The target, UPF0159 protein Ta1429 from Thermoplasma acidophilum: EKVRLIKYSNEREEMQKVLALLMYPFAEDASGIISRIKAMELSEASAILERIRDLRKNRRMKVGRPFEAVNYVFEVTTNYGAFRDLQRHRFLSIVRKPLTVSYGFDVPPIIAKMPDLSEEYAEAMKDAERVYRIIKERYGAWIAQYAVPFAYRYPVVFTTNLAEATYFIELRSTPQAHFDLRDIAIRMYNEIKSVHPSLAGIIKFV

The starting binder, a nanobody (VHH): QVQLVESGGALVQPGGSLRLSCAASGFTFSSYTMRWYRQAPGKEREWVAAITGDSGLTSYEDSVKGRFTISRDDARNTVYLQMNSLKPEDTAVYYCAADRYKGNVIYVSDYWGQGTQVTVSS

Computed backbone of the complex, before any changes:
């Protein structure tokens, strides 16, 4: 899969952390805030998050530092060009594999529309695979990765937080974004929504 | 051992309805987030709907929102997907999945069923 959410934490616990951090500047003591938030009904907590969502009038209004407390681990499998653009968003890279031919390759949309050119493109990629395999046999995977065309995919595992994910998703989900990044952004949004339906509400401009 | 068994897939006409079931065993069903995914021929598997364990909150992929409803019956260890206003685009193998708790960490869709075929055509 192109985007996989690997792991997350319980939404109620994450909402409690976010609310505690949001309220702390206005409280006389931290333990009083924590007790109030632990007693809070889920519907009440969700309503507060909805009001924060409503206050964001445009995608340039960031969600704020309290949302950095909610963390996710993702695996993204994409071509090298898209990965370079993804790296600009300060994602932490936990584990990276060497470039390889094992994850398939992407065909640019303009080439995919042309059957003869699409076939020639695929033949070129198969030739690169053969060269990669020969180099790997003789010199190992580290050296062989230099024979891998940019169109080949590779997986990267990274950790991000809800604040950074919101910024990325809202920036890259627009129709003007490069199609690879837009697809990744929409897939990340759906993954977060599936585990944190209340917190995902803060991601307003998708 | 964990088992998820989907059922209820069928051939239906456009505009029709279908209810899928996923029976679960081998874990504490009530605490787990349960999900439906689908995979059409030649396409990647995509998320459809999810329902959280503790709070019962539901979420849906945009294309099915308003047409599909996920629900759970914790007494029967079963999750359901009610599919209304079916379209040819909904044709796929539908998979049930469960997140796995390991300590204080939740791993997404670590358990999978074998799938049930839904076909929407005239």
């Amino acid at each position: 899969e192109k985007v996989r959410l690997i792991k997350y934490s319980n939404e109620r616990e994450e909402m409690q952390k976010v609310l505690a951090l949001l309220m702390y500047p206005f409280a006389e003591d931290a333990s009083g805030i924590i007790s109030r938030i632990k007693a809070m009904e889920l519907s009440e907590a969700s309503a507060i998050l909805e009001r924060i969502r409503d206050l964001r009038k445009n995608r340039r209004m960031k969600v704020g530092r309290p949302f950095e407390a909610v963390n996710y681990v993702f695996e993204v499998t994409t071509n090298y060009g898209a990965f370079r653009d993804l790296q600009r968003h300060r994602f932490l890279s936990i584990v990276r594999k060497p470039l390889t031919v094992s994850y398939g390759f992407d065909v640019p949309p303009i080439i995919a529309k042309m059957p003869d050119l699409s076939e020639e493109y695929a033949e070129a990629m198969k030739d690169a695979e053969r060269v990669y395999r020969i180099i790997k046999e003789r010199y190992g995977a580290w050296i062989a990765q230099y024979a891998v065309p940019f169109a080949y995919r590779y997986p990267v595992v990274f950790t991000t937080n809800l604040a950074e994910a919101t910024y990325f998703i809202e920036l890259r989900s627009t129709p003007q974004a490069h199609f690879d990044l837009r697809d990744i952004a929409i897939r990340m949004y759906n993954e977060i929504k599936s585990v944190h339906p209340s917190l995902a509400g803060i991601i307003k401009f998708v | 051992q964990v088992q998820l068994v989907e059922s209820g897939g069928a051939l239906v006409q456009p505009g029709g309805s279908l209810r899928l079931s996923c029976a679960a065993s081998g874990f504490t069903f009530s605490s787990y987030t349960m999900r439906w995914y689908r995979q059409a021929p030649g396409k990647e598997r995509e998320w459809v709907a999810a329902i959280t364990g503790d709070s019962g909150l539901t979420s849906y992929e945009d294309s099915v929102k308003g047409r599909f409803t996920i629900s759970r019956d914790d007494a029967r260890n079963t999750v359901y997907l009610q599919m209304n206003s079916l379209k040819p685009e909904d044709t796929a193998v539908y998979y049930c999945a469960a997140d796995r708790y390991k300590g204080n960490v939740i791993y997404v869709s670590d358990y999978w069923g074998q799938g049930t075929q839904v076909t929407v055509s005239s």

The site combined a target strand, Arg4 to Ser9, with a helical stretch from Arg187 to Ser198. The binder's CDR3 ran along the strand, with Ile106 and Val108 forming backbone hydrogen bonds to target Tyr8 and Ile6. Binder Arg35, Trp47, Ser59 and Asp62 gathered around target Lys193 and Ser194, while CDR2 reached target Pro197 and Leu42.

Numbering is sequential along each chain and follows no antibody scheme. All structures and effects of changes were computational predictions, not measurements.

Variant 1 made the binder changes Lys65→Glu/Ala97→Thr/Val105→Glu. Of the old residues, only Val105 had a steady contact, with target Lys7. Predicted binding was far better than that of the starting design, and this became the best design so far. Glu105 stayed against target Lys7 and hydrogen-bonded to Ser9, Glu65 grazed target Lys193, and binder Arg35 gained a salt bridge to target Glu191. The added polar contacts may have helped, but no single change could be credited.

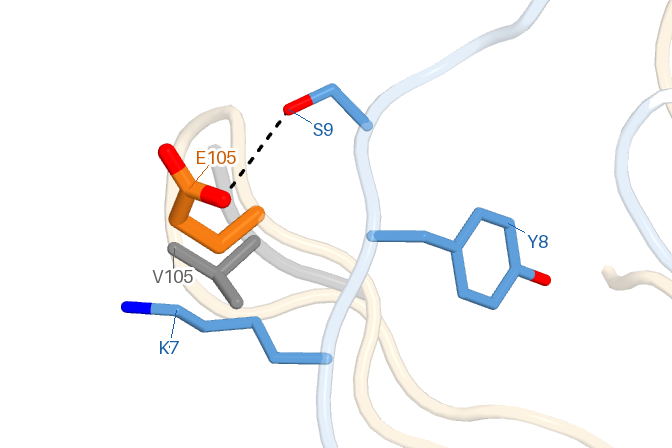
Val105→Glu beside target Lys7, Tyr8 and Ser9, with the old side chain gray, the new one orange and target residues blue. Throughout, dashed lines are the polar contacts of just the one model drawn; the text goes by what most predictions agree on, which may be fewer bonds.

Variant 2, Asp54→Tyr/Ser55→Val/Thr58→Leu, replaced CDR2 residues that lightly touched target Asn10, Leu42 and Pro197, respectively. The changes were predicted to strongly disfavor complex formation and were dropped. The binder could no longer be placed reliably, so contacts offered no explanation. Possibly the loop could not accommodate these larger, more hydrophobic side chains together.

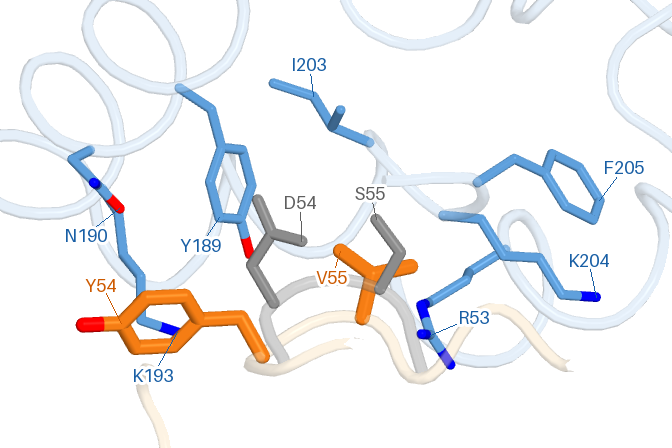
Ser55→Val and Asp54→Tyr, with the old binder overlaid on the new pose, and target Arg53, Tyr189, Asn190, Lys193 and Ile203 to Phe205.

Variant 3 was Thr52→Ile/Leu57→Trp/Val108→Ile/Asp110→Glu. Thr52 had rested on target Pro197, Leu57 on target Leu42 and Pro197, and Val108 on target Leu5 and Tyr8, while Asp110 brushed target Arg4. Modelled binding persisted about unchanged, and the changes were not kept. Trp57 spread across target Glu11, Met15, Leu42, Ser46 and Ser198, and both isoleucines reached target Val195. However, binder Arg35 lost its bonds to target Glu191 and Ser194, which may have offset the extra packing.

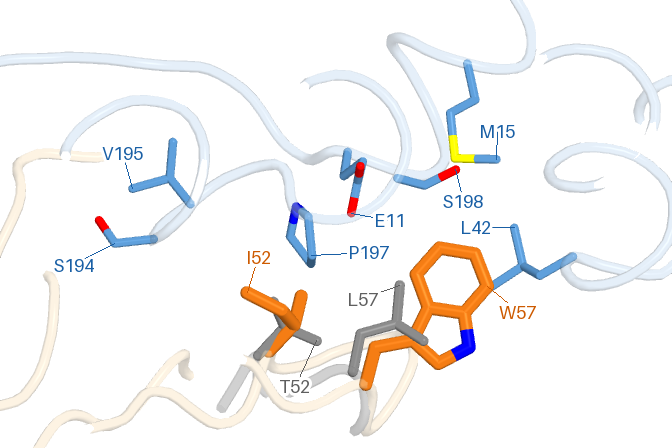
Leu57→Trp and Thr52→Ile among target Glu11, Met15, Leu42, Val195, Pro197 and Ser198.

Variant 4, Ser55→Thr/Ala98→Lys/Arg100→Tyr, altered a serine that skimmed target Leu42 and two CDR3 residues without steady contacts. Expected binding was on par with the best design so far, which remained variant 1. Thr55 settled against target Leu42, apparently too small an addition to matter, and the other two stayed clear of the target.

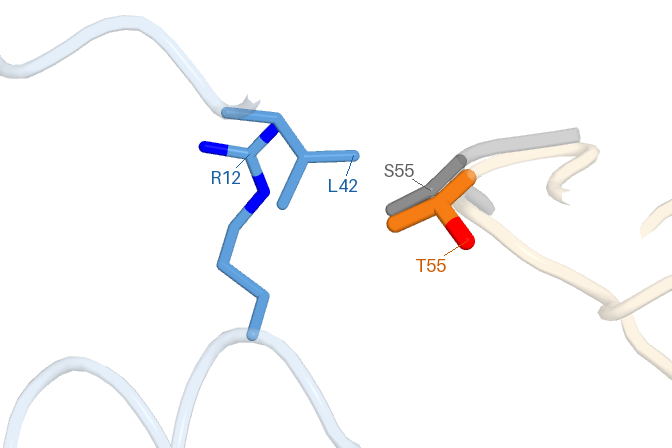
Ser55→Thr near target Arg12 and Leu42.

Variant 5 combined Ala50→Gly/Glu65→Lys/Thr97→Val/Arg100→Tyr/Glu105→Thr. Ala50 had lain against target Ser194, Glu65 had grazed target Lys193, and Glu105 had engaged target Lys7 and Ser9; the others had no lasting contacts. In the prediction, the set seemed to favor complex formation, and it was carried forward. Thr105 kept only the contact with target Lys7. Binder Arg35 now pressed against target Ser194 and Val195, and binder Tyr37 hydrogen-bonded to target Glu191. Removing the methyl group at position 50 may have let this face sit closer to the helix, though that change was not isolated.

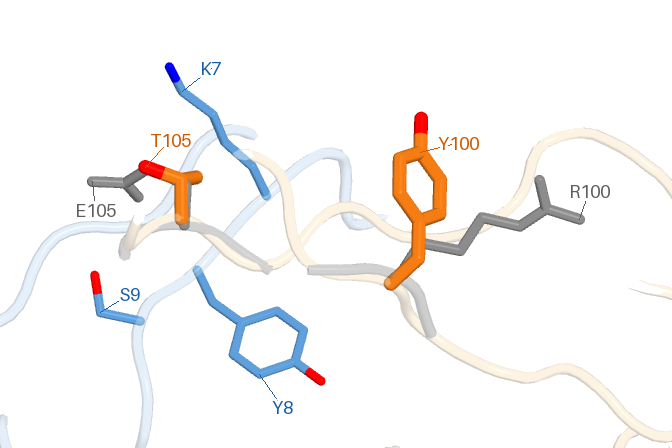
Glu105→Thr and Arg100→Tyr, with target Lys7, Tyr8 and Ser9.

Variant 6 made Ala98→Lys alone, at a position with no steady target contact. Relative to variant 5, predicted binding stayed about the same, and the change was set aside. Lys98 found no partner either. Binder Glu44 gained a salt bridge to target Arg187 while binder Arg45 lost one to target Glu1, perhaps an even trade.

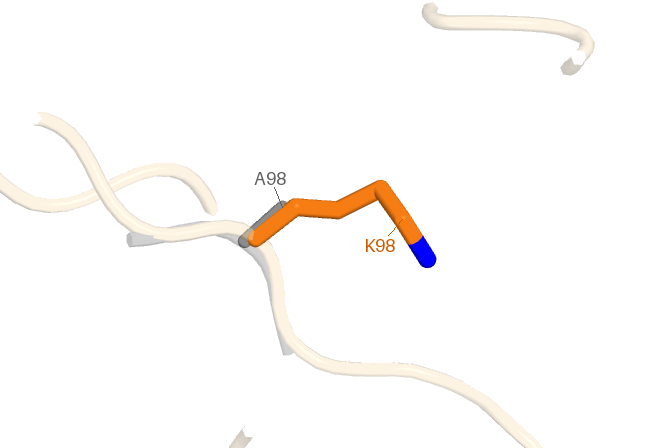
Ala98→Lys, with no target residue close enough to draw.

Variant 7, Ala98→Lys/Thr105→Glu, also replaced the threonine lying against target Lys7. Computed binding was level with that of variant 5, which stayed in place. Glu105 formed a salt bridge with that lysine, but such pairs often gain little when both charges must give up contact with water.

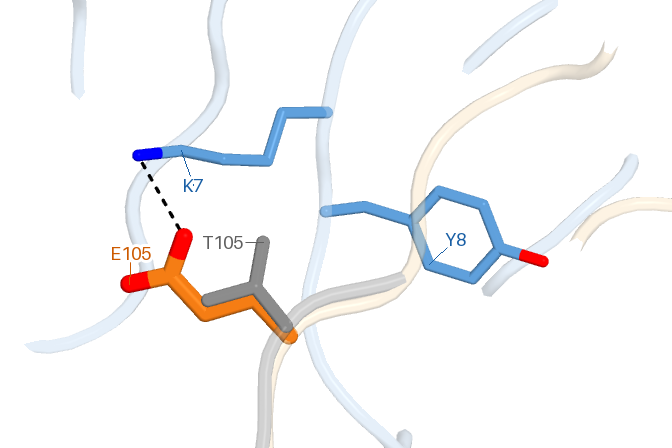
Thr105→Glu beside target Lys7 and Tyr8.

Variant 8, Thr58→Ile, changed a CDR2 residue in glancing contact with target Pro197. It seemed to leave modelled complex formation unaffected and was not retained. Isoleucine touched the proline just as lightly, suggesting that there was little for a hydrophobic group to cover here.

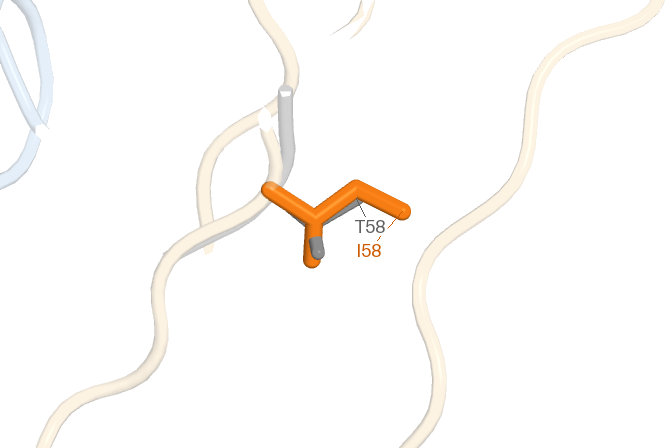
Thr58→Ile, with no target residue near enough to show.

Variant 9 was Val97→Thr/Ala98→Lys/Val108→Thr. Only Val108 had been in steady contact, with target Leu5, Ile6 and Tyr8. Relative to variant 5, predicted binding improved, and all three changes were kept. Thr108 preserved the backbone pairing with target Ile6 and added a hydrogen bond to the backbone of target Leu5, although binder Asp110 lost a salt bridge to target Arg4. Threonine has valine's branched shape but carries a hydroxyl, which plausibly suited the exposed edge of a strand. This variant alone could not separate the three changes.

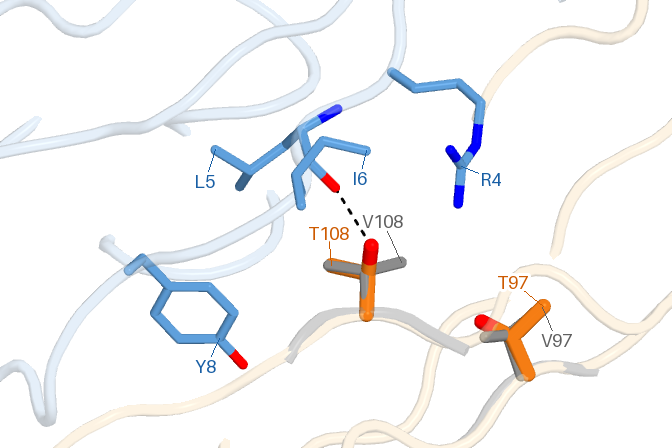
Val108→Thr and Val97→Thr, with target Arg4, Leu5, Ile6 and Tyr8.

Variant 10 made Lys65→Glu/Thr105→Glu/Thr108→Val. Lys65 had been free of the target, Thr105 had touched target Lys7, and Thr108 had bonded to the target strand. Predicted binding was slightly worse than that of variant 9, and the changes were discarded. Glu65 brushed target Lys193 and Glu105 formed a salt bridge with target Lys7. The hydrogen bond to target Leu5 disappeared, as did one from binder Asn104 to target Glu13, and these losses may have outweighed the new charge pair.

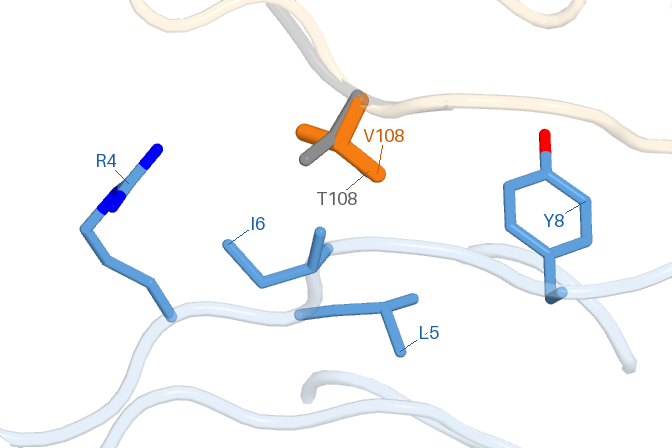
Thr108→Val beside target Arg4, Leu5, Ile6 and Tyr8.

Variant 11 was Thr33→Asp/Thr52→Leu. Thr33 in CDR1 had only skimmed target Tyr8, Ser194 and Val195, while Thr52 sat on target Pro197. The pair was predicted to leave complex formation essentially unaffected and was not adopted. Asp33 hydrogen-bonded to target Tyr8 and Leu52 extended to target Val195. Losses elsewhere may have cancelled these gains, including binder Tyr37's packing against target Glu191 and binder Arg45's backbone bond to target Arg187.

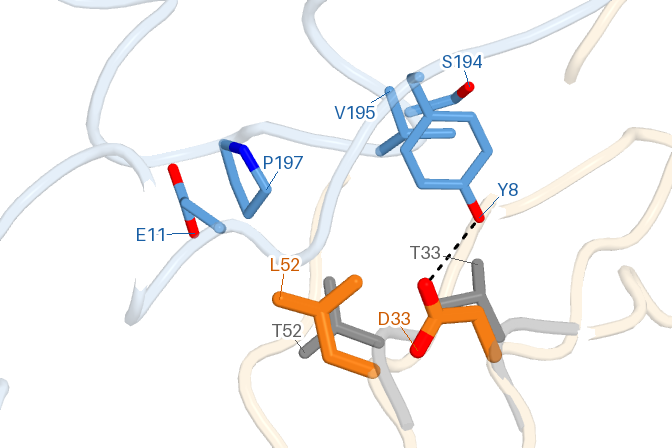
Thr52→Leu and Thr33→Asp, with target Tyr8, Glu11, Ser194, Val195 and Pro197.

Variant 12 was Thr33→Asn/Asp54→Phe/Ile106→Trp. Besides Thr33's light contacts, Asp54 had hydrogen-bonded to target Asn10, and Ile106 had lain along target Tyr8 to Asn10. Expected binding held about steady, so variant 9 stood. Asn33 bonded to target Tyr8, Phe54 had no steady partner, and Trp106 reproduced the isoleucine's contacts. The larger ring reached nothing new, so backbone pairing probably mattered more here than side-chain size.

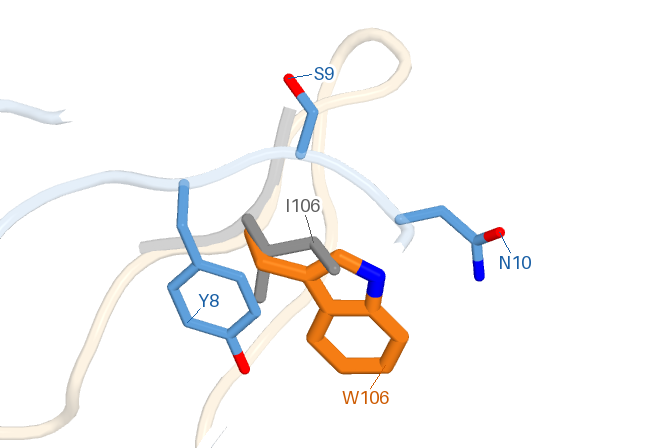
Ile106→Trp along target Tyr8, Ser9 and Asn10.

Variant 13, Thr105→Glu/Thr108→Val, replaced the threonines at target Lys7 and Leu5 while leaving binder Lys65 alone. Modelled binding was slightly weaker than that of the best design so far, and the pair was dropped. As in variant 10, the salt bridge to target Lys7 appeared and the hydrogen bonds to target Leu5 and Glu13 vanished, implying that Glu65 had not caused the earlier decline.

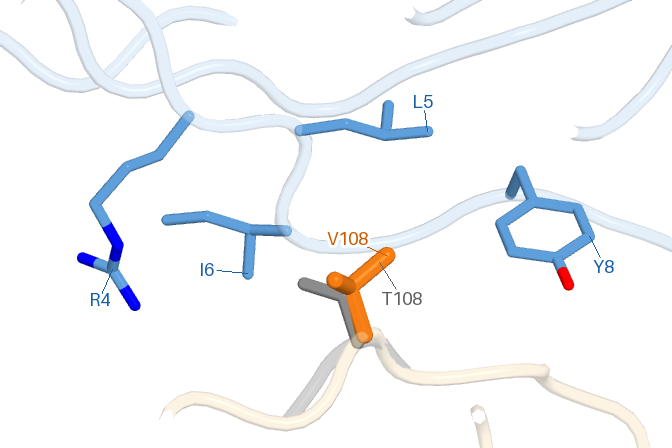
Thr108→Val against the target strand at Arg4, Leu5, Ile6 and Tyr8.

Variant 14, Lys65→Glu/Thr105→Glu, changed the non-contacting lysine and the threonine beside target Lys7, leaving Thr108 in place. Computed complex formation seemed unaffected, and the changes were not kept. Glu65 again grazed target Lys193, and Glu105 paired with target Lys7. Because this variant differed from variant 10 only at position 108, the comparison pointed to a slight advantage for threonine over valine, probably through its hydroxyl.

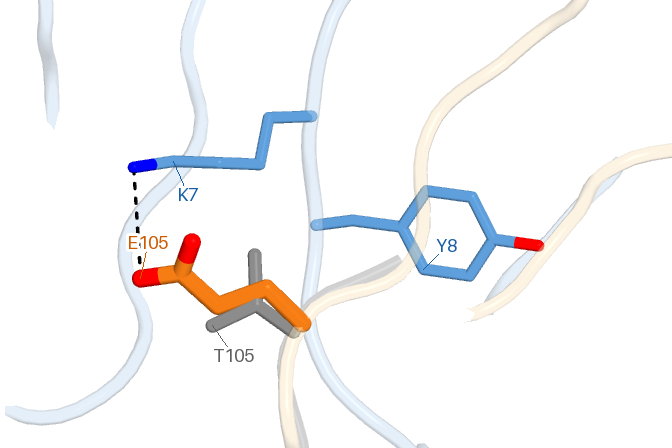
Thr105→Glu next to target Lys7 and Tyr8.

The best design overall was variant 9, with a confidently modelled interface and far better predicted binding than the start. It carried Ala50→Gly/Ala97→Thr/Ala98→Lys/Arg100→Tyr/Val105→Thr/Val108→Thr.

Its sequence: QVQLVESGGALVQPGGSLRLSCAASGFTFSSYTMRWYRQAPGKEREWVAGITGDSGLTSYEDSVKGRFTISRDDARNTVYLQMNSLKPEDTAVYYCTKDYYKGNTIYTSDYWGQGTQVTVSS

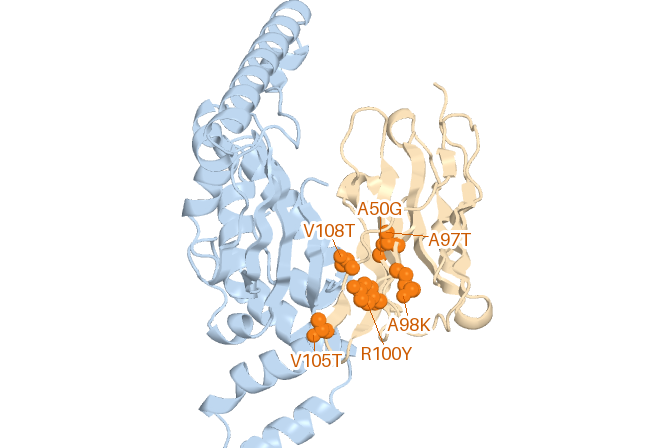
The whole final complex, with the target pale blue, the binder pale orange and side chains that differ from the start as orange spheres.

The predictions favored a binder that held both the strand and the helix. On the strand, that meant backbone pairing from binder positions 106 and 108, a hydrophobic side chain at 106, threonine at 108, and Asp99 hydrogen-bonded to target Tyr8. Binder position 105 accepted threonine or glutamate about equally. On the helix, the favored design had binder Arg35 and Tyr37 bonded to target Glu191, aromatic Trp47 lying across the helix, a small residue at 50, and binder Ser59, Tyr60 and Asp62 holding target Lys193. Apart from position 50, these helix-facing residues were never varied, nor was Asp99, so their importance was inferred from contacts alone.

Extra bulk at binder positions 52, 57 or 106, a new hydrogen bond from 33, and a salt bridge to target Lys7 brought no net predicted gain in the combinations tried. The predictions weighed slightly against returning position 108 to valine, and heavily against making 54, 55 and 58 larger and more hydrophobic together.